The target is a DUF3349 domain-containing protein from Chloroflexota.

Target sequence: MMPSKENMSEYFQRLLKVLQCAFTVPLWKEEYLPLIYYLYEETDLTEREVAFIVGQLISSNYMDVIHDVSEARTDFEPDENDMEELITRLEGCGFGAWAKDSIGYK

Starting nanobody, numbered sequentially along the chain: EVQLVESGGGLVQPGGSLRLSCVGSGRAISLLAMGWYRQAPGQEPEFLARIKVLGKIEYADSVKGRFTISRDLAKSTVYLQMDYLKPEDTAVYYCNAGPLRSRFVAWGQGTQVTVSS

Predicted starting complex, target first:
Amino acid sequence: MMPSKENMSEYFQRLLKVLQCAFTVPLWKEEYLPLIYYLYEETDLTEREVAFIVGQLISSNYMDVIHDVSEARTDFEPDENDMEELITRLEGCGFGAWAKDSIGYK
Amino acid sequence: EVQLVESGGGLVQPGGSLRLSCVGSGRAISLLAMGWYRQAPGQEPEFLARIKVLGKIEYADSVKGRFTISRDLAKSTVYLQMDYLKPEDTAVYYCNAGPLRSRFVAWGQGTQVTVSS
């Protein structure tokens, strides 16, 4: 099923709640770069979608975050421990359930 | 912490089919992209297929149309259906999970596929 514009809004609202559970704002770049890396590399979210959702999480505009997305794609090497902690936090906050529901919308 | 076990390899005649399985274990396996690579002796590993967390599938051009990746989330298992096999497909096939540019990525031990008359 293709998501509608309204469903996409609810879809991102659920994701934002998961991220807000996993992270306490304010976040510094060292904390949110591993998240950007994971979302882009391991999920099907586009650069624009990643920039949008992380921008909502950290209360920054899309244009500022898109540069960080570019950095995460090319120059960032995630620390193994940072990735372990990130994935553990996301799982504990319901990322798996969100991801499974999202498969149904593709 | 993530562990992967491949199975389903073997000897098959040209034109035949095989189905490989990769069973994953460990916490959060469902939050990782999973994929297949192969390596023939003396060659670099070759990407074949990957299925991302939200279900997007990617194939190498060399196997598109002949190989099909699929996933059973309940069993933490990814499959590679290989059809119309050729001698050039002879290799050790590896499953992986996780980010490719990170030491967090896990690899299986490999399963041998031999396509020969």

All structures and binding outcomes here are computational predictions, and none has been measured experimentally.

The first variant is Leu32→His/Leu54→Asn. Leu32, in CDR1, only grazes target Glu42 and Ile87, while Leu54, in CDR2, lies against target Thr43, Asp44, Leu45, Trp98 and Ala99. The pair is predicted to diminish binding. His32 hydrogen-bonds to target Glu42 and Asn54 to Asp44, but Asn54 no longer reaches Leu45 or Trp98, and the salt bridge from binder Arg50 to target Glu42 disappears. The new polar bonds probably fail to repay the lost hydrophobic contact.

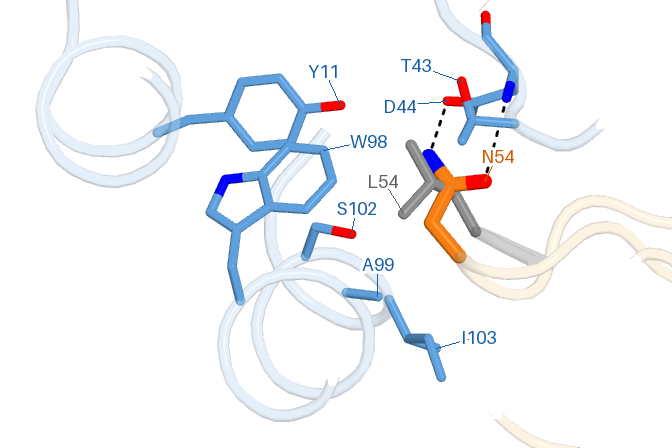
Leu54→Asn near target Asp44, Trp98 and Ala99, with the old side chain gray, the new one orange and target residues blue. Throughout, dashed lines are the polar contacts of just the one model drawn; some don't hold up in repeat predictions, and the text doesn't count them.

Next comes Ser30→Ile/Ser102→Ala. Ser30 in CDR1 has no lasting contact, and Ser102 in CDR3 just brushes target Tyr37, Pro78 and Met83. This variant is predicted to bind more tightly and becomes the running best. Ile30 rests on target Ala99 and Lys100, Ala102 stays peripheral, and binder Glu1 and Arg27 gain hydrogen bonds to target Glu84 and Thr88, respectively. Burying more nonpolar surface at position 30 is the likeliest explanation, though the mutations are not tested separately.

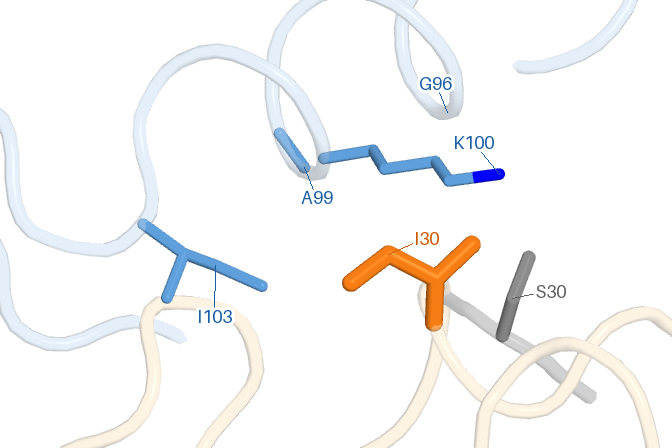
Ser30→Ile beside target Gly96, Ala99 and Lys100.

Leu32→Trp/Leu54→Phe/Gly55→Arg enlarges three residues. Leu32 is at the edge of contact, Leu54 sits against target Trp98 and Ala99, and the backbones of Leu54 and Gly55 hydrogen-bond to target Asp44. The combination is expected to hurt badly. No reliable binding pose emerges, so there are no new contacts to inspect, but the added bulk may crowd the CDR2 turn around Asp44.

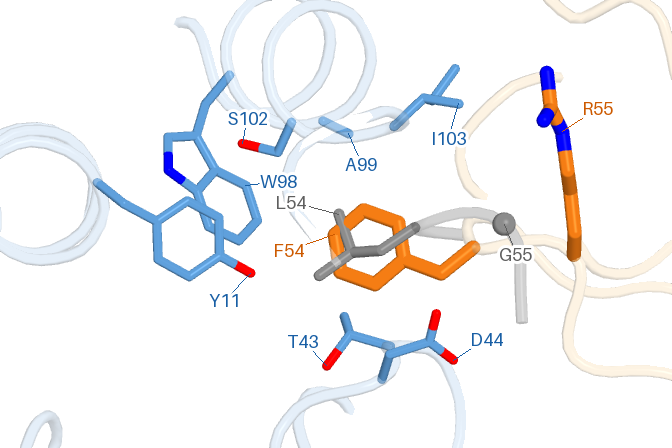
Leu54→Phe/Gly55→Arg near target Thr43, Asp44, Trp98 and Ala99.

In Val53→Lys/Phe104→Arg, two hydrophobic residues become positively charged. Val53 in CDR2 contacts target Glu42 and Thr43 and shares a main-chain hydrogen bond with Glu42; Phe104 in CDR3 covers target Pro78, Glu80 and Met83. Predicted binding is far weaker, and the nanobody cannot be placed with confidence. Despite the nearby glutamates, one or both sites probably need nonpolar packing more than a complementary charge.

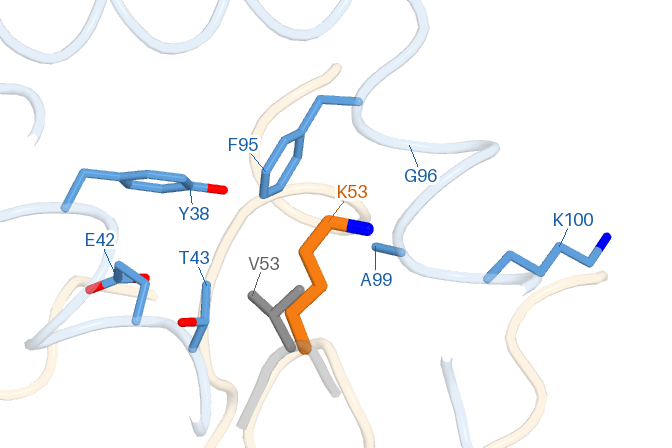
Val53→Lys, overlaid on the earlier pose, near target Tyr38, Glu42, Thr43 and Phe95.

Ala28→Lys/Ala33→Gly stays within CDR1. Ala28 skims target Glu91, whereas Ala33 both touches target Glu42 and hydrogen-bonds to it through the backbone. The variant is predicted to bind more weakly. Lys28 reaches target Ile87 and hydrogen-bonds to Thr88, but binder Arg27 loses those same partners, so the lysine seems merely to replace its neighbour. Gly33 keeps the backbone bond while giving up the packing, and may also loosen the loop.

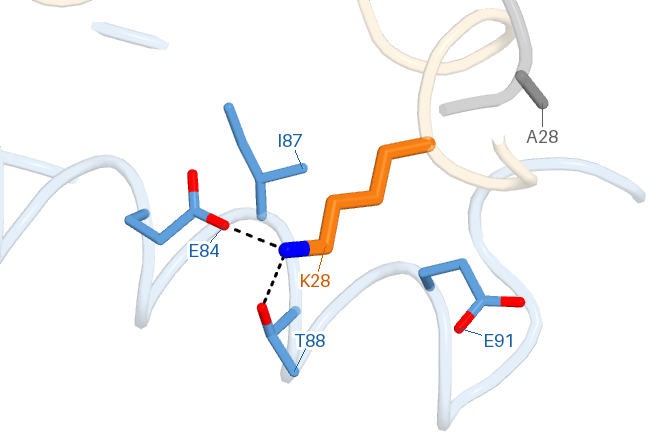
Ala28→Lys beside target Ile87, Thr88 and Glu91.

Leu32→Tyr/Val53→Ile/Phe104→Tyr alters each CDR. Going in, Leu32 makes only glancing contact, Val53 lies on target Glu42 and Thr43, and Phe104 on target Pro78, Glu80 and Met83. Together the mutations are predicted to boost binding, and all are carried forward. Tyr32 settles against target Ile87, and Ile53 extends to Tyr38 and Phe95 while keeping its main-chain bond. Tyr104 retains the old ring contacts, adds target Tyr37 and hydrogen-bonds to Glu42. Each plausibly improves the fit by building on what was there, but the credit cannot be divided.

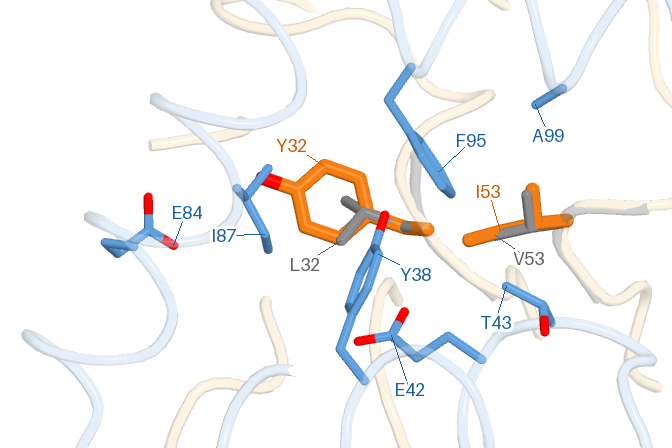
Val53→Ile/Leu32→Tyr among target Tyr38, Glu42, Ile87 and Phe95.

With Ala28→Pro/Arg103→Lys, the sites are peripheral: Ala28 is just within reach of target Glu91, and Arg103 in CDR3 has no consistent partner. The changes are predicted to be tolerated, with no clear gain, so the running best stands. Pro28 grazes target Glu91 as the alanine did, and Lys103 only brushes Glu77, which fits the lack of effect.

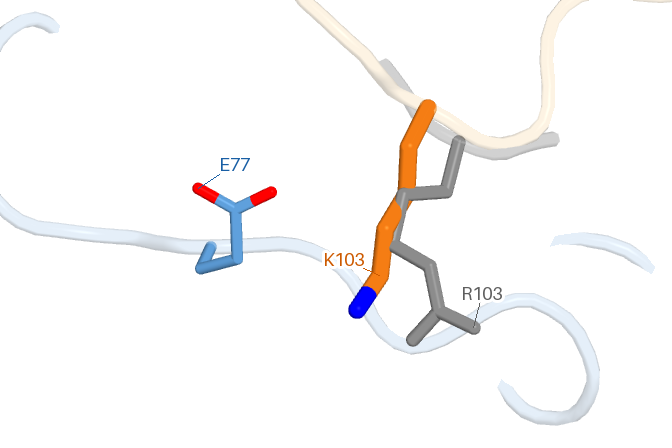
Arg103→Lys near target Glu77.

Ala28→Pro/Leu100→Pro pairs the same CDR1 mutation with one at Leu100, a CDR3 residue that makes no sustained contact with the target. This is predicted to be advantageous and becomes the running best. Neither proline adds a contact itself. However, binder Tyr104 now also packs against target Glu42 and Ile87, and Arg27 bonds to the backbone of target Glu84 while losing its salt bridge to Glu91. Proline restricts the backbone and may hold the loops in a suitable shape. Since Pro28 brought no gain alongside Lys103, Pro100 is the likelier contributor, although it is never tested alone.

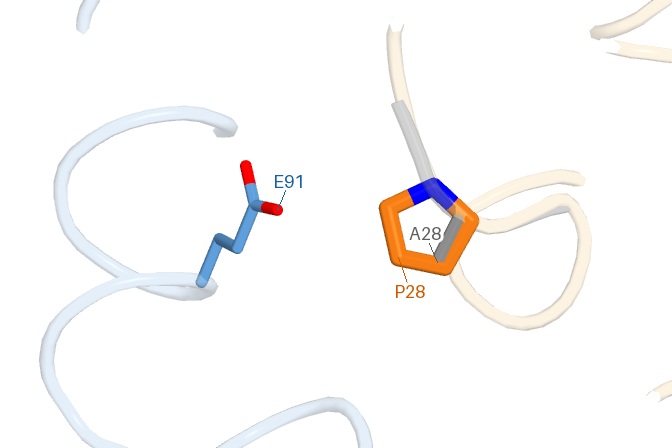
Ala28→Pro beside target Glu91.

The next variant is Ile29→Leu/Lys56→Gly/Arg103→Lys. Ile29 in CDR1 does not engage the target, and Lys56 in CDR2 leans on target Asp44 and hydrogen-bonds to it through the backbone. In the running best, Arg103 now forms a salt bridge with target Glu77. Predicted binding is essentially unchanged, and the mutations are not kept. Leu29 stays out of contact, Gly56 preserves the backbone bond, and Lys103 loses the salt bridge. Binder Arg27 regains its bridge to target Glu91, which could be masking a small cost.

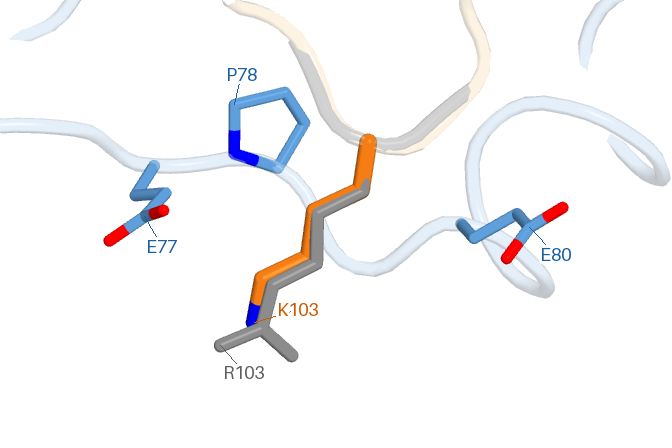
Arg103→Lys near target Glu77, Pro78 and Glu80.

Lys56→Gly/Arg103→Lys changes the same partners of target Asp44 and Glu77 while leaving Ile29 in place. Again the predicted effect is neutral, and the running best is retained. Gly56 holds the backbone bond to target Asp44, and Lys103 only skims Glu77 and Glu80. With no compensating contact this time, both the Lys56 side chain and the Arg103 salt bridge appear dispensable, perhaps because exposed charges are already well satisfied by water.

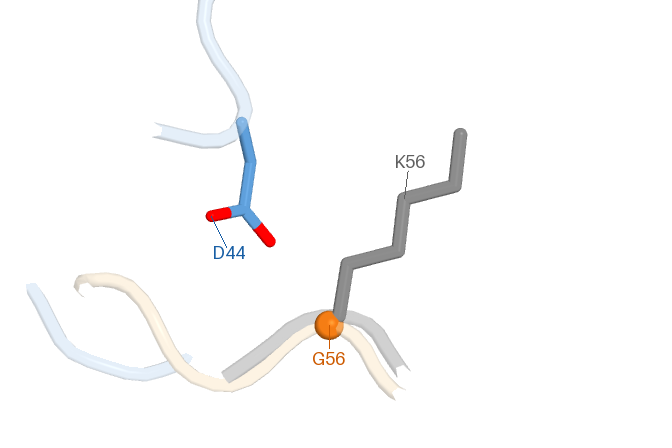
Lys56→Gly beside target Asp44.

Tyr32→Trp/Leu54→Asp replaces the binder ring that lies on target Ile87 and the leucine now nestled against target Asp44, Trp98, Ala99 and Ser102. The pair is predicted to be severely damaging, and no dependable pose is found. Asp54 would put a negative charge next to target Asp44 while removing hydrophobic contact. Trp32 may also be too large, but it appears only alongside a mutation at position 54.

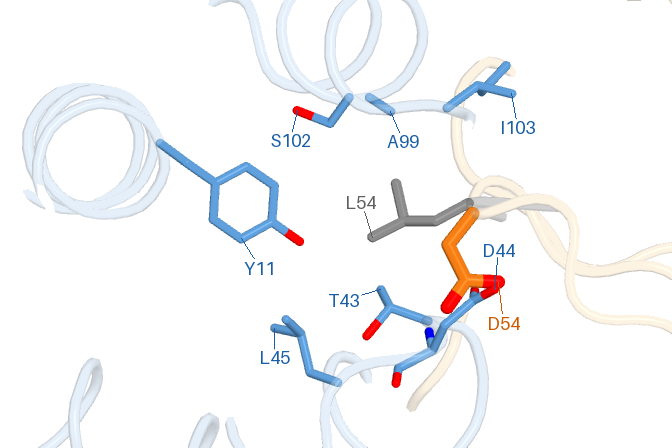
Leu54→Asp, overlaid on the earlier pose, near target Thr43, Asp44, Leu45 and Ala99.

Lys52→Ile/Leu54→Ala/Gly55→Ala reworks CDR2. Lys52 runs along target Thr43 and Asp44, Leu54 reaches Trp98 and Ala99, and Gly55 offers its backbone to Asp44. The nanobody is predicted to bind much more weakly, and its position becomes uncertain. Ala54 is probably too short to fill the leucine's place, Ile52 removes a positive charge beside an acidic stretch, and Ala55 may strain the turn.

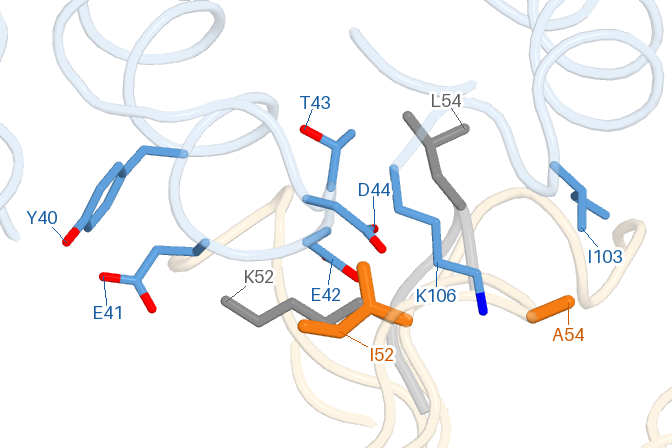
Leu54→Ala/Lys52→Ile, overlaid on the earlier pose, near target Glu41, Glu42, Thr43 and Asp44.

In Leu31→Gly/Tyr32→Asp/Arg50→Pro, Leu31 of CDR1 starts out against target Ile87 and Glu91, with a backbone hydrogen bond to Tyr38. Tyr32 shares target Ile87, and Arg50 of CDR2 only just reaches target Glu41. A large loss of binding is predicted, with no trustworthy pose. The CDR1 mutations would uncover target Ile87 and add an acid to an acidic neighbourhood, while Pro50 could distort the strand leading into CDR2.

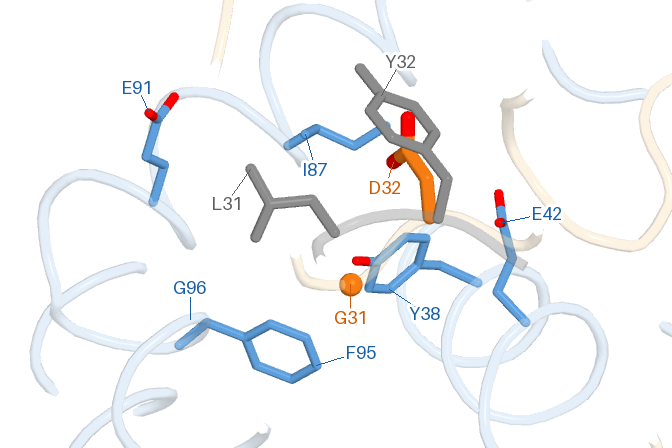
Leu31→Gly/Tyr32→Asp, overlaid on the earlier pose, near target Tyr38, Glu42, Ile87 and Phe95.

Arg27→Leu/Leu31→Lys exchanges charged and nonpolar character in CDR1. Arg27 forms a salt bridge with target Glu84, hydrogen-bonds to Thr88 and lies across Ile87, which Leu31 also covers. The swap is expected to hurt greatly, and the model settles on no convincing arrangement. Leu27 cannot make the arginine's polar side-chain bonds, and Lys31 would bring a charge close to target Ile87 and Phe95; either could be responsible.

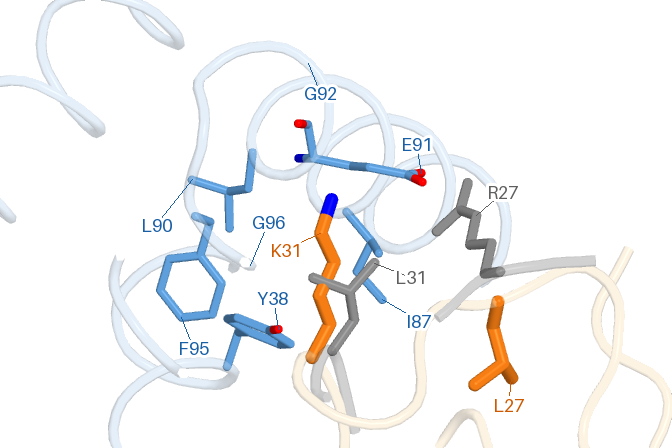
Leu31→Lys/Arg27→Leu, overlaid on the earlier pose, near target Tyr38, Ile87, Glu91 and Phe95.

Ile30→Thr/Gly55→Glu changes the isoleucine resting on target Gly96, Ala99 and Lys100 and the glycine whose backbone bonds to target Asp44. These mutations are predicted to diminish binding sharply. Neither new residue keeps a stable contact, and binder Pro99 comes away from target Glu41. Threonine offers less nonpolar surface, and Glu55 probably both repels target Asp44 and disfavors a turn suited to glycine.

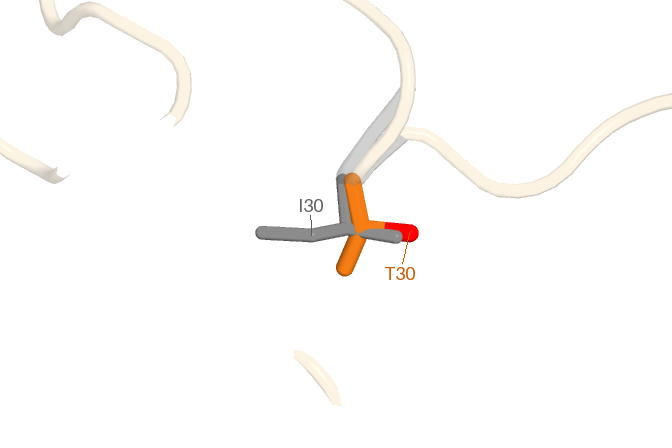
Ile30→Thr, with the earlier binder overlaid on the new pose and no target residue close enough to draw.

Lys56→Gln/Gly98→Lys/Ala102→Leu takes a CDR2 contact with target Asp44 together with two small CDR3 residues: Gly98 grazes target Glu42, and Ala102 grazes Tyr37 and Pro78. The variant is predicted to be highly damaging. Gln56 loses the backbone bond, Lys98 and Leu102 find no steady partners, and binder Tyr104 lets go of target Glu42. Because position 56 accepts glycine, the larger CDR3 side chains are the stronger suspects, perhaps by displacing the loop, though a cost from Gln56 is not excluded.

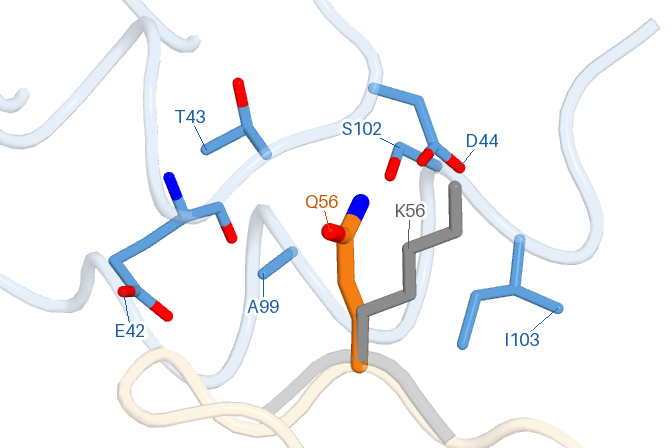
Lys56→Gln, with the earlier binder overlaid on the new pose, near target Glu42, Thr43, Asp44 and Ile103.

Ile30→Asp/Leu31→Gly removes adjacent hydrophobic side chains, one on target Gly96, Ala99 and Lys100, the other on Ile87 and Glu91. Binding is predicted to be far weaker. Asp30 does form a salt bridge with target Lys100, and Gly31 keeps the backbone bond to Tyr38, but their other packing is gone. The polar bonds seem unable to substitute for buried nonpolar surface.

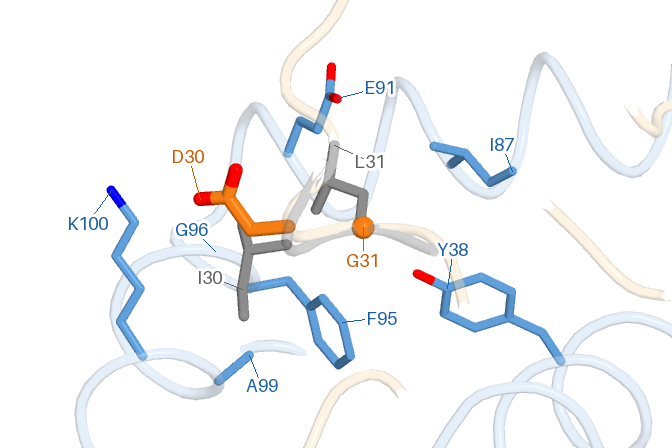
Leu31→Gly/Ile30→Asp near target Tyr38, Ile87, Phe95 and Lys100.

The best design overall carries Ala28→Pro/Ser30→Ile/Leu32→Tyr/Val53→Ile/Leu100→Pro/Ser102→Ala/Phe104→Tyr. It is predicted to bind far more tightly than the starting nanobody, with a confidently modelled interface.

Final sequence: EVQLVESGGGLVQPGGSLRLSCVGSGRPIILYAMGWYRQAPGQEPEFLARIKILGKIEYADSVKGRFTISRDLAKSTVYLQMDYLKPEDTAVYYCNAGPPRARYVAWGQGTQVTVSS

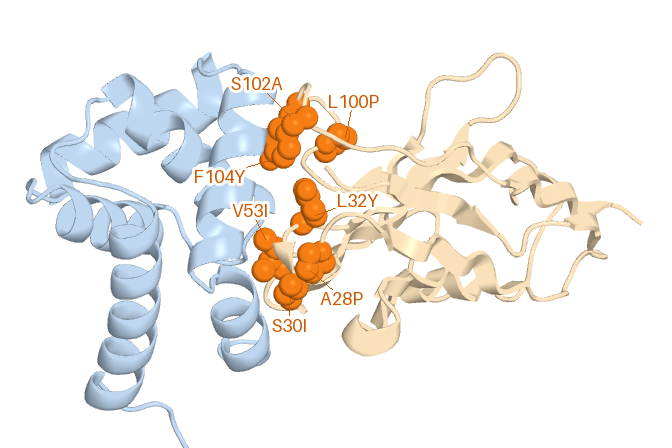
The final complex, with the target pale blue, the nanobody pale orange and side chains that differ from the start shown as orange spheres.

On this target, the predictions favor hydrophobic packing on the helices around a core of hydrogen bonds to Glu42 and Asp44. The binder's backbone supplies most of those bonds, with Ala33 and Ile53 meeting target Glu42 and residues 54 to 56 meeting Asp44. Aliphatic side chains suit the surrounding positions: Ile30 on target Ala99 and Lys100, Leu31 on Ile87, Ile53 on Tyr38 and Phe95, and Leu54 on Trp98 and Ala99. Tyrosine is favored at binder position 32, against target Ile87, and at 104, where it covers target Tyr37 and Met83 and bonds to Glu42. Arg27 suits target Glu84 and Thr88, small residues appear preferable at binder positions 55, 98 and 102, and prolines at 28 and 100 may steady the loops.

Binder positions 29, 56 and 103 allow some variation. The predictions disfavor shrinking or charging the hydrophobic contacts, placing acids beside target Asp44, and adding bulk at the binder's small loop residues, although all of this is inferred from mutations made in combination. Acidic as the target is, they give no sign that extra positive charge can replace a close nonpolar fit.